User: I want to learn what makes a minibinder better against adenylate kinase from an Acidobacteriota bacterium, an enzyme that moves phosphate between adenine nucleotides. The chain shown may be only one domain of it.
Target: MSKRFIVLLGPPGAGKGTQAKMISEKLDIPHISTGDILRESVKKDTPLSREVKQVMEKGELVSDSLLEQIIKERLNERDCDKGFLLDGYPRNLSQSETLKAILSEKNIFDDVVALEISVSDDEIVQRLKNRRSCPNCGMVYNLVSNPPKKDAICDNCGYQLVLRDDDKEETVRQRLLVYHQKTEPVIYFFEKFNKLLKVNGNGTPEKILEEVLEKLN
Starting binder, 65 residues: REFIVKNLTDADGFNLVELFQDYFKEPFDVKKKSDGSFSYKLVNENEPESKYEEVRKFIKAMYGQ

Predicted starting complex, target first:
């Protein structure tokens, strides 16, 4: 009954990763990211996968056409027959047109929805300002919502926690400006086809998920 | 250890860090340098040299350097 072919959109720091996991588990559909597609393609034993592997092993350029074929092959797999959550693609208008063509060949474009997790820039800056990371083991903390047991110390390995350079306000605001410039065309693309669902990304992950599931009905 | 990629738009430069994190399943830092190039670093400083070689090959395959 609910929509199951989902394109996930949202700025950095909006909680996309958390929602992607929760939605994919709740709807029993695969969570597919661009990185996952590339990583999985080099593990498979198909003619396309062998071509991708050879190009990457030789250090040769992976063409835009090859990337399109990799995405198309992944979405044609049987675990995607009943739905998928596509994360990190499309990121611009050209990719949106490519995705539309792929989904139209499969006769599922009419069933696809774009789910936008909406969070203000100021809220994202505050979230990332409070994030701390362990450079030794990679554990992540938030000084407000998930603080370490001892101030500035990783619970796992005892190393000094740091504020990552890309979490600093100036970097975050630069990333947000670029996101708005590149993602507005993608948002308008799906809105033009009446396929855009907006969800308020403020609140607990569970509250956000409740709104998502309601809008997917 | 720092990876420099030149001739990227701002969108491509910041999007590349997300691709790195998705592909390698590790956090990376990104910084736009004053000359317009982008700098990437693995957050986990204890990675073996083979990991850094993988990142260099990935960059060359995706961006030609």
């Amino acid at each position: 009954m609910s929509k199951r072919f989902i394109v996930l959109l949202g700025p950095p720091g909006a909680g996309k990763g958390t929602q992607a996991k929760m939605i994919s588990e709740k709807l029993d559909i695969p969570h597919i990211s661009t990185g996952d597609i590339l990583r999985e393609s080099v593990k498979k034993d198909t003619p396309l996968s062998r071509e991708v592997k050879q190009v990457m092993e030789k250090g040769e350029l992976v063409s835009d056409s090859l990337l399109e074929q990799i995405i198309k092959e992944r979405l044609n797999e049987r675990d995607c027959d009943k739905g998928f959550l596509l994360d990190g693609y499309p990121r611009n208008l050209s990719q949106s047109e490519t995705l539309k063509a792929i989904l139209s060949e499969k006769n599922i474009f009419d069933d696809v929805v774009a789910l936008e997790i909406s969070v203000s820039d100021d809220e994202i800056v505050q979230r990332l300002k409070n994030r701390r990371s362990c450079p030794n083991c990679g554990m992540v903390y938030n000084l407000v919502s998930n603080p370490p047991k001892k101030d500035a110390i990783c619970d796992n390995c005892g190393y000094q926690l740091v504020l990552r350079d890309d979490d600093k306000e100036e970097t975050v605001r630069q990333r947000l400006l670029v996101y708005h410039q590149k993602t507005e065309p993608v948002i308008y693309f799906f809105e033009k086809f009446n396929k855009l669902l907006k969800v308020n990304g403020n609140g607990t992950p569970e509250k956000i998920l409740e709104e998502v599931l309601e809008k997917l009905n | 250890r720092e990876f420099i990629v030149k001739n990227l738009t701002d969108a491509d430069g910041f999007n590349l860090v997300e691709l790195f994190q998705d592909y390698f399943k590790e956090p990376f830092d990104v910084k736009k340098k004053s000359d317009g190039s982008f700098s990437y670093k693995l957050v986990n400083e204890n990675e073996p040299e083979s990991k850094y070689e993988e990142v260099r090959k990935f960059i060359k395959a995706m961006y030609g350097q």
How does the starting design sit?

Reply: First, a caution: every structure and every binding outcome here is computed, and none has been measured. In the model, the binder's helix 1 does much of the work. Its F14 rests against the target's Q174, R175 and V178, E18 forms a salt bridge with the target's R175, L19 covers T34, and Y23 nestles among G35, L38, R39 and M56. Just after that helix, K25 pairs with the target's D36. On strand 2, D29 forms a salt bridge with the target's R164 but lies near the acidic D165 and D166. The loop residues E45 and N46 hydrogen-bond to the target's P135 and N136. From helix 2, F58, A61 and M62 cover the target's L38, M56 and V62.

User: Trial 1 is Y23H/K32R, on helix 1 and strand 2. Does it weaken the predicted interaction between binder and target?

Reply: Yes, it is predicted to weaken it. Y23 starts out against the target's G35, L38, R39 and M56, and its backbone hydrogen-bonds to R39. K32 has no steady contact. The variant can't be placed reliably, so its new contacts can't be read. Histidine's smaller, more polar ring probably fills that greasy pocket less well, though the two mutations aren't separated. The starting design remains the running best.

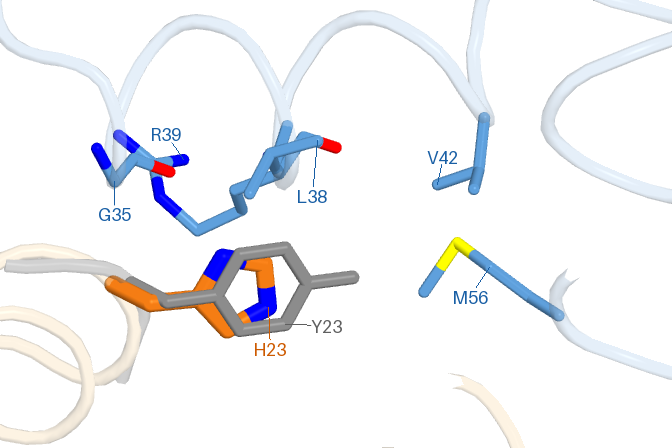
Close-up of Y23H near the target's G35, L38, R39, V42 and M56, with the old side chain gray, the new one orange and the target's residues blue. These views use one predicted model apiece and draw its polar contacts as dashes; some don't hold up in repeat predictions, and the text doesn't count them.

User: Trial 2 is D29K on strand 2. What's that likely to do to binding?

Reply: Likely enhance it, by prediction. D29 gives up its salt bridge with the target's R164, and K29 only grazes R164 and D166. Q21 also loses a hydrogen bond to R164. In return, V30's backbone hydrogen-bonds to the target's D166, and N44's side chain bonds to the backbone of C137 and rests against it. A likely reason is that lysine removes a negative charge from beside the target's D165 and D166. D29K is carried forward.

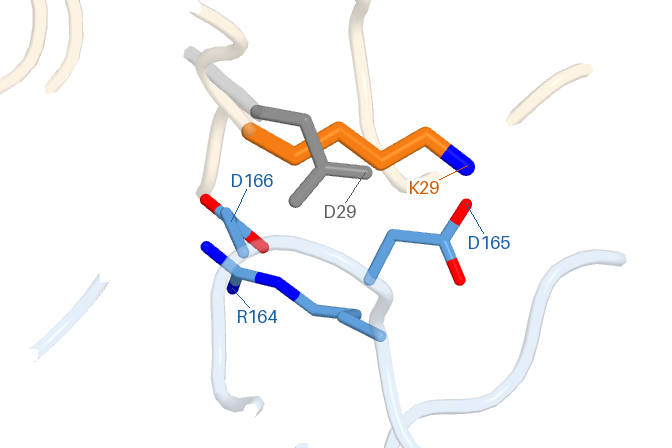
Close-up of D29K with the target's R164, D165 and D166.

User: Trial 3 is L19A, in the middle of helix 1. If it were adopted, would it be worth keeping for binding purposes?

Reply: No, predicted binding declines with it. L19 covers the target's T34, whereas A19 has no steady contact, and F58 on helix 2 also loses its hold on the target's L38. Alanine is probably just too small to fill the space. The mutation is dropped.

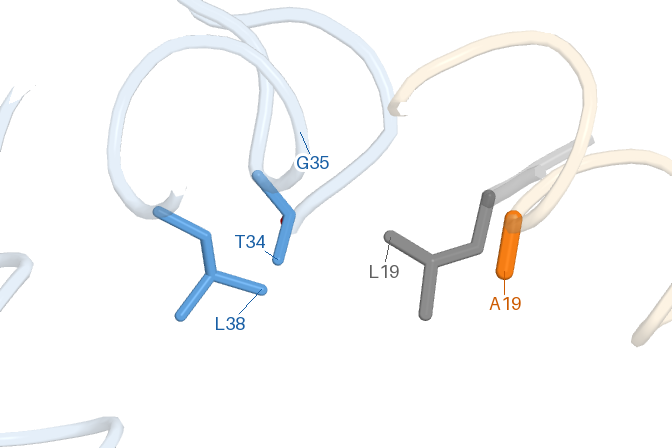
Close-up of L19A with the target's T34, G35 and L38.

User: Trial 4 is K33I on strand 2. Which better describes this variant: a stronger predicted binder than the running best, or a weaker one?

Reply: Neither; the two are predicted to bind equivalently. K33 has no steady contact with the target, and neither does I33, which probably explains why so large a change in polarity matters so little. It isn't carried forward.

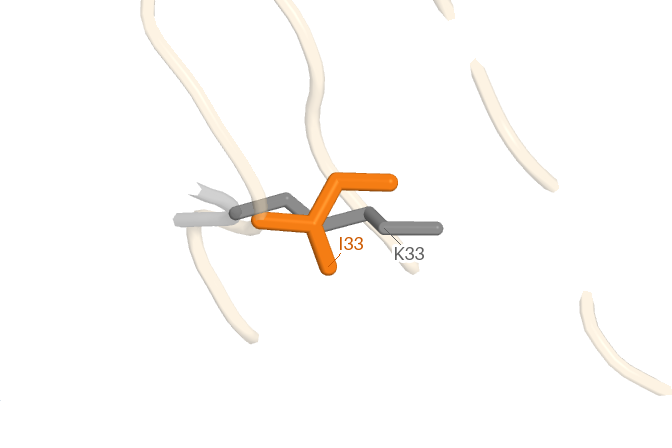
Close-up of K33I, with no target residue close enough to be drawn.

User: Trial 5 is N15Q/K29D, one mutation on helix 1 and one that restores the original aspartate on strand 2. Does the variant bind the target more tightly than the running best does?

Reply: No, less tightly, according to the prediction. N15 rests against the target's R91, while Q15 only brushes R91 and K182. D29 regains its salt bridge with R164, but again sits near the acidic D166. Over in the loop, N44 and N46 lose hydrogen bonds to the backbones of the target's C137 and N136. The returning charge clash may contribute, but the trial can't divide the blame. K29 and N15 stay.

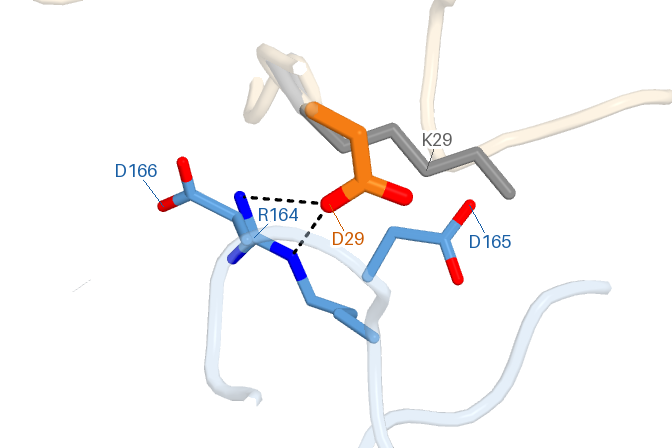
Close-up of K29D with the target's R164, D165 and D166.

User: Trial 6 is Q21E/V30L, on helix 1 and strand 2. Does it weaken the predicted interaction?

Reply: No, the interaction is predicted to tighten. Position 21 has no steady contact before or after. L30 keeps the backbone hydrogen bond to the target's D166 that V30 made, and neighboring K29 now lies against R164. These small shifts don't really explain the gain, and neither mutation can claim it alone. Both are carried forward.

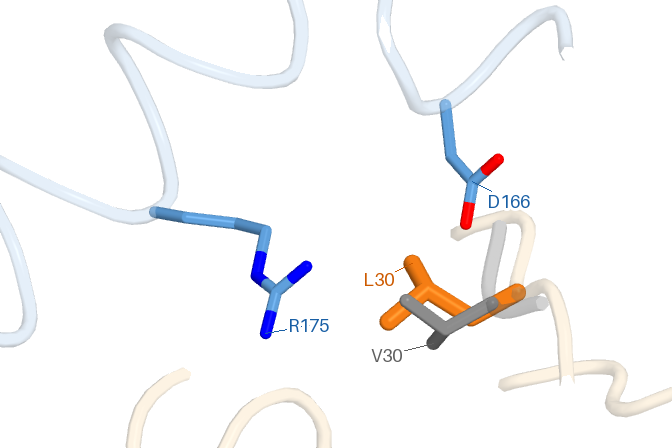
Close-up of V30L with the target's D166 and R175.

User: Trial 7 is E18D/K25N/P27H, running from helix 1 into the loop after it. What's that likely to do to binding?

Reply: Likely diminish it, and by a large margin in the prediction. Beforehand, E18 forms a salt bridge with the target's R175, K25 forms one with D36 while lying along R39, and P27 rests against V140. Afterwards the model has no dependable placement for the binder. K25N removes the positive charge that faced D36, which may well hurt, but the three mutations can't be told apart. None is kept.

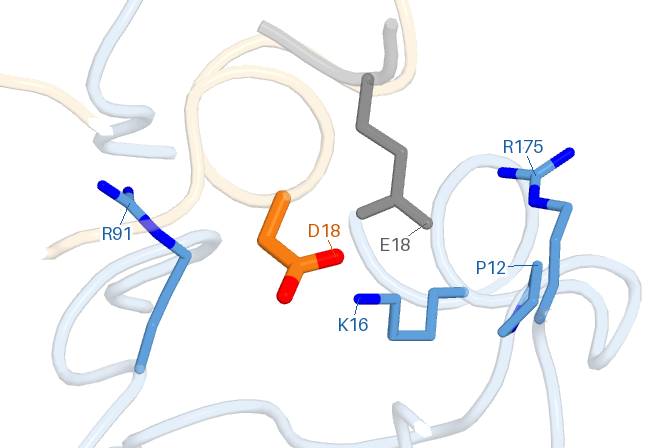
Close-up of E18D, laid onto the earlier design's pose, with the target's P12, K16, R91 and R175.

User: Trial 8 is N15Q/K33I/S37V, on helix 1, strand 2 and strand 3. If it were adopted, would it be worth keeping?

Reply: Yes, predicted binding improves with it. N15 lay against the target's R91; Q15 instead rests on V178 and hydrogen-bonds to T183. Positions 33 and 37 have no steady contact before or after, and K33I alone was neutral in trial 4. N44 gains contact with the target's G138, while Y23 and F58 lose theirs with M56. Glutamine's longer polar side chain may help through its new contacts, but S37V was never tested alone. All three mutations are carried forward.

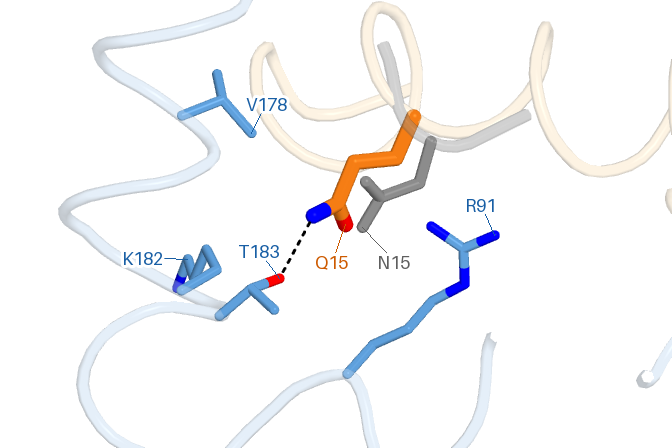
Close-up of N15Q with the target's R91, V178, K182 and T183.

User: Trial 9 is V43M, in the loop before N44. Which better describes the variant: a stronger predicted binder than the running best, or a weaker one?

Reply: A weaker one, by prediction. V43 rests against the target's R164, and M43 spreads over S133, P135 and R164. F58 regains M56, but N44 loses G138. More contact at the mutated position hasn't meant better predicted binding; the longer side chain may crowd its neighbors. V43 stays.

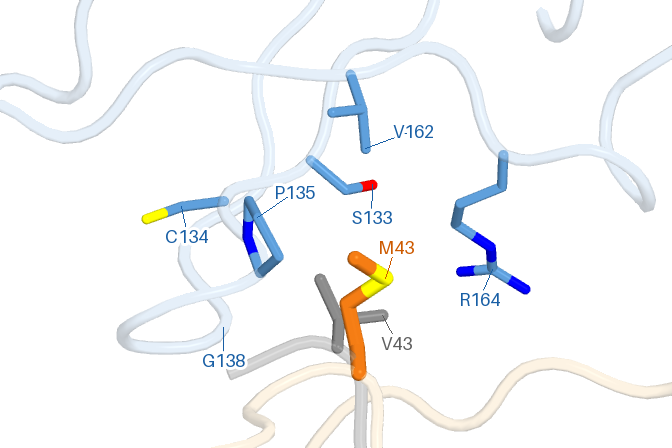
Close-up of V43M with the target's S133, C134, P135, G138, V162 and R164.

User: Trial 10 is L16F/K29D/E47K, on helix 1, strand 2 and a loop. Does the variant bind the target more tightly than the running best does?

Reply: No, just as tightly, as far as the prediction can tell. F16 grazes the target's R91, where L16 had no steady contact, and K47 touches nothing, like E47. D29 hydrogen-bonds to the backbones of D165 and D166 despite sharing their negative charge, and E21 gains a salt bridge with R164. Against that, N46 loses its hydrogen bonds to N136 and N44 loses G138. Gains and losses may simply offset each other. The running best is unchanged.

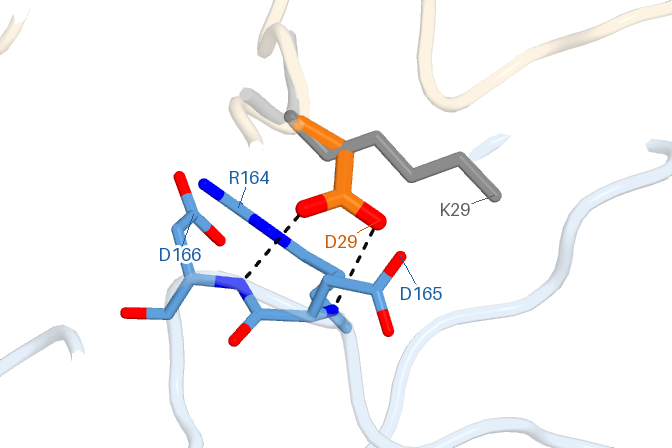
Close-up of K29D, from the L16F/K29D/E47K variant, with the target's R164, D165 and D166.

User: Trial 11 is K51L, on helix 2. Does it weaken the predicted interaction?

Reply: No, the interaction is predicted to be essentially unaffected. Neither K51 nor L51 has a steady contact with the target. M62, further along the helix, loses its touch on the target's L38, evidently without much cost. The mutation isn't carried forward.

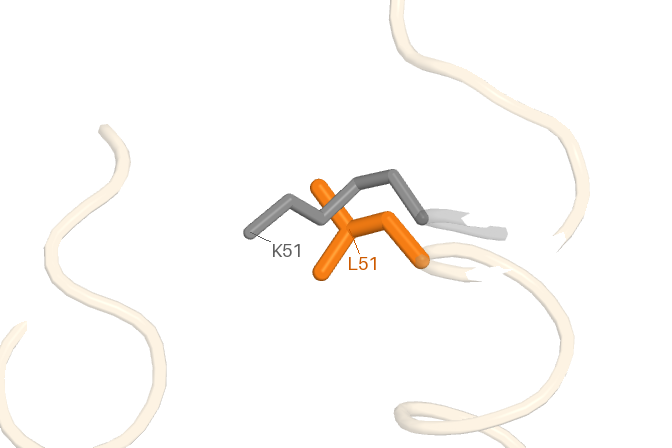
Close-up of K51L, with no target residue close enough to be drawn.

User: Trial 12 is K29D/E47K/K51L, on strand 2, a loop and helix 2. What's that likely to do to binding?

Reply: Likely nothing, by prediction. D29 again bonds to the backbones of the target's D165 and D166 while sitting near their charges, and E21 again pairs with R164. F58 gains M56 and M62 loses L38. Positions 47 and 51 stay clear of the target. As in trial 10, the new attractions may be balanced by repulsion between acidic groups. Nothing is carried forward.

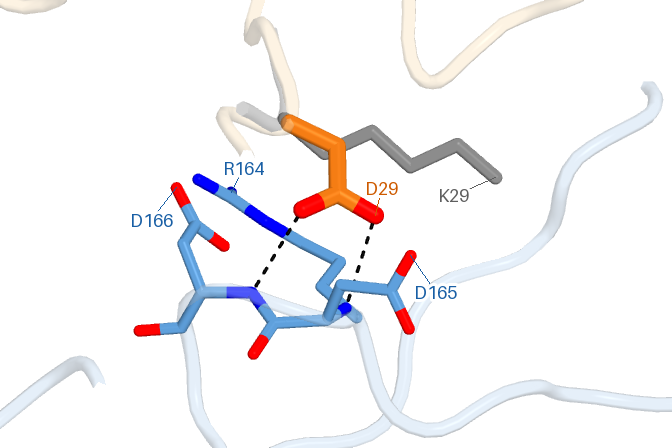
Close-up of K29D, from the K29D/E47K/K51L variant, with the target's R164, D165 and D166.

User: Trial 13 is D22N/L30W/N46L, on helix 1, strand 2 and the loop. If it were adopted, would it be worth keeping?

Reply: No, predicted binding declines sharply with it. D22 hydrogen-bonds to the target's S33 and to the backbone of G35, L30's backbone bonds to D166, and N46 bonds to N136. The variant has no trustworthy placement, so the new contacts are unknown. Leucine's side chain can't hydrogen-bond, so N46L probably costs something, but the shares can't be separated. All three are dropped.

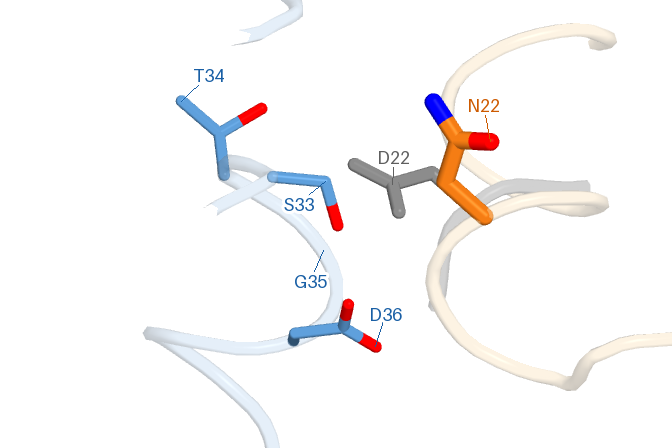
Close-up of D22N with the target's S33, T34, G35 and D36.

User: Trial 14 is D10E/E47K/K51L, on helix 1, a loop and helix 2. Which better describes the variant: a stronger predicted binder than the running best, or a weaker one?

Reply: A stronger one, by prediction. Yet the contacts don't show why: position 10 skims the target's V178 before and after, and positions 47 and 51 touch nothing steadily. K51L alone was neutral, but D10E and E47K were never tested alone, so the credit stays shared. All three are carried forward.

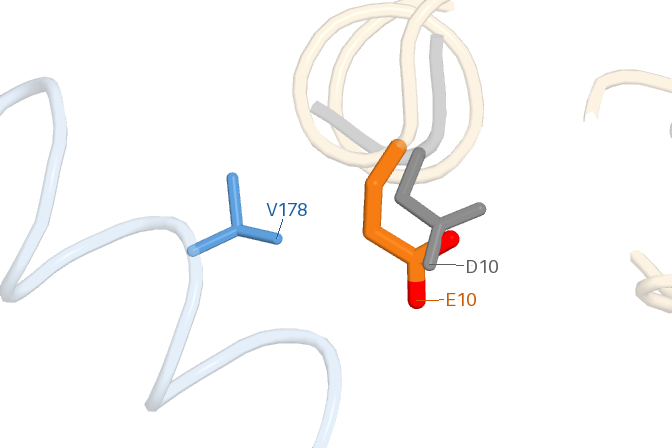
Close-up of D10E with the target's V178.

User: Trial 15 is K29W/N44D/K60H, on strand 2, the loop and helix 2. Does the variant bind the target more tightly than the running best does?

Reply: No, far less tightly, the prediction says. W29 lies against the target's R164, and H60 keeps K60's contact with G59 while adding a hydrogen bond to its backbone. D44, however, loses N44's hydrogen bond to the backbone of C137 and its contact with G138. Swapping that amide for a charged acid is a plausible cause, though not an isolated one. The running best stands.

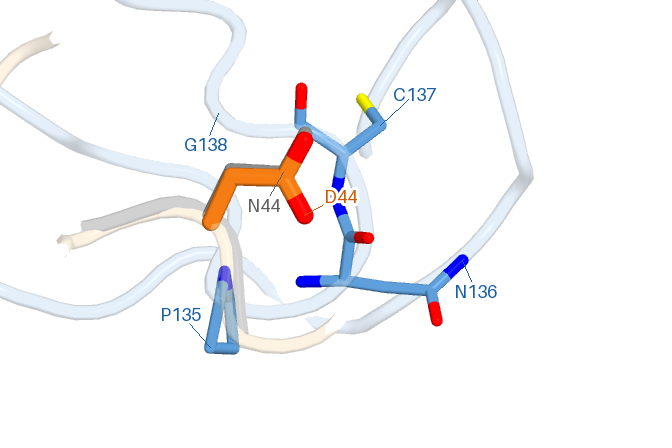
Close-up of N44D with the target's P135, N136, C137 and G138.

User: Trial 16 is Y63W, near the end of helix 2. Does it weaken the predicted interaction?

Reply: No, predicted binding is essentially unaffected. Y63 and W63 both just skim the target's L61. One large aromatic replaces another at the edge of the contact, so a small effect makes sense. Y63 stays.

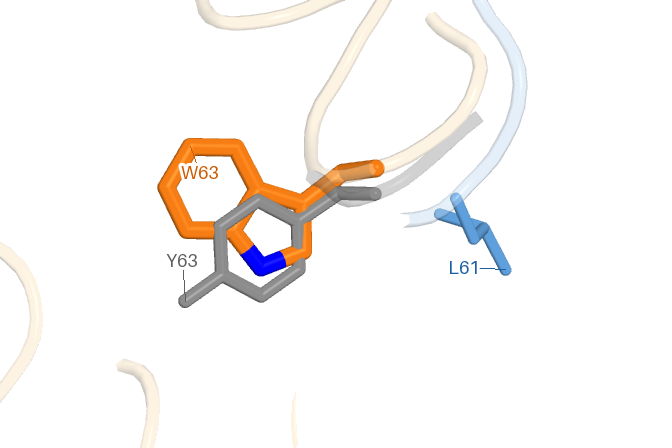
Close-up of Y63W with the target's L61.

User: Trial 17 is Q15G/A61V, on helix 1 and helix 2. What's that likely to do to binding?

Reply: Likely diminish it, by prediction. Q15 gives up its contact with the target's V178 and its hydrogen bond to T183, and G15 merely grazes R91. V61 keeps A61's contact with M56 and its backbone bond to V62. Glycine has no side chain to replace what Q15 did, which probably matters, though A61V may contribute. Neither is kept.

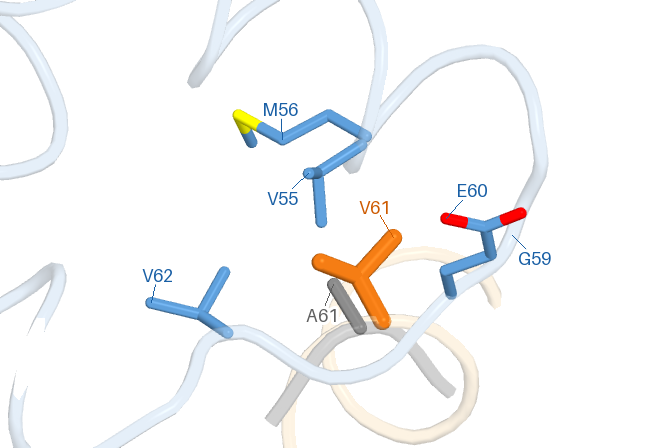
Close-up of A61V with the target's V55, M56, G59, E60 and V62.

User: Trial 18 is A11R/N46Q, on helix 1 and the loop. If it were adopted, would it be worth keeping?

Reply: No, predicted binding declines sharply with it. R11 touches the same target residues as A11, V178 and K182. Q46 rests against N136 but loses both of N46's hydrogen bonds there. Arginine also brings a positive charge beside K182, a likely handicap, but the two mutations aren't separated. Neither is carried forward.

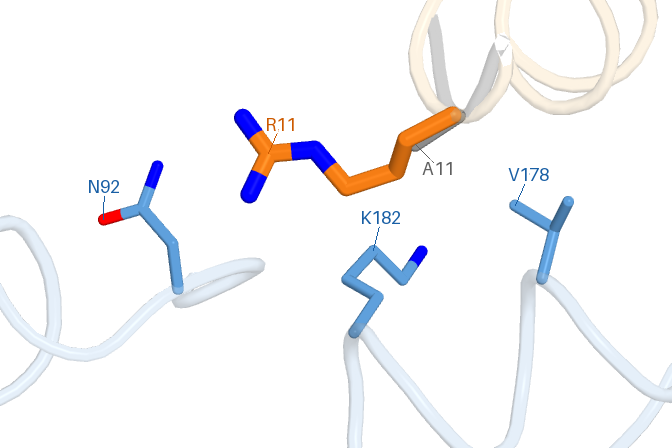
Close-up of A11R with the target's N92, V178 and K182.

User: So which design finishes as the overall best, and what does this target want from a binder?

Reply: The best is the variant from trial 14, predicted to bind far better than the start. It carries D10E, N15Q, Q21E, D29K, V30L, K33I, S37V, E47K and K51L.
Final design: REFIVKNLTEADGFQLVELFEDYFKEPFKLKKISDGVFSYKLVNENKPESLYEEVRKFIKAMYGQ

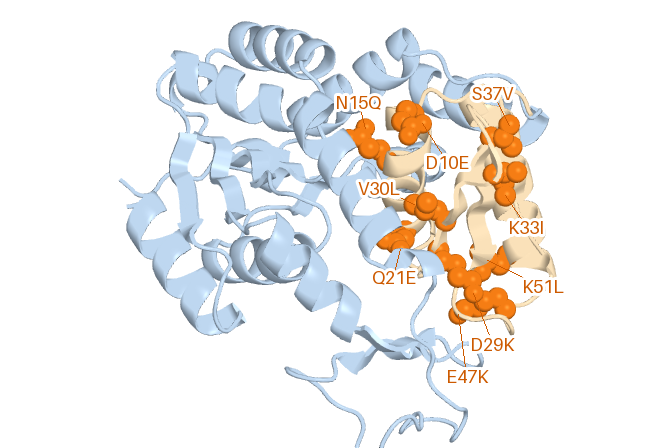
The whole final complex, with the target pale blue, the binder pale orange and the side chains that differ from the start shown as orange spheres.

User: And the lessons?

Reply: The predictions favor a snug, greasy center ringed by matched polar contacts. L19 should stay large and hydrophobic, since L19A lost ground on its own. Y23 seems to want its tyrosine, and F58 and M62 supply more hydrophobic cover. Around them, E18 answers the target's R175 and K25 answers D36; losing these charges looks risky, though they were only changed together.

In the loop, N44 and N46 appear to need their exact amide side chains: every trial that altered either fell far behind, always with other mutations present. V43 should stay compact, as V43M alone did worse. At position 15, glutamine looks useful when it reaches V178 and T183, but it failed alongside K29D. At position 29, lysine beat aspartate in the one direct test, and later returns to aspartate never helped. Small A11 is probably safer than a positive charge beside K182.

Positions 33, 51 and 63 tolerate the single changes tried. What to avoid, then, is shrinking the hydrophobic center, crowding V43, breaking the loop's hydrogen bonds, or placing charge beside like charge without compensation.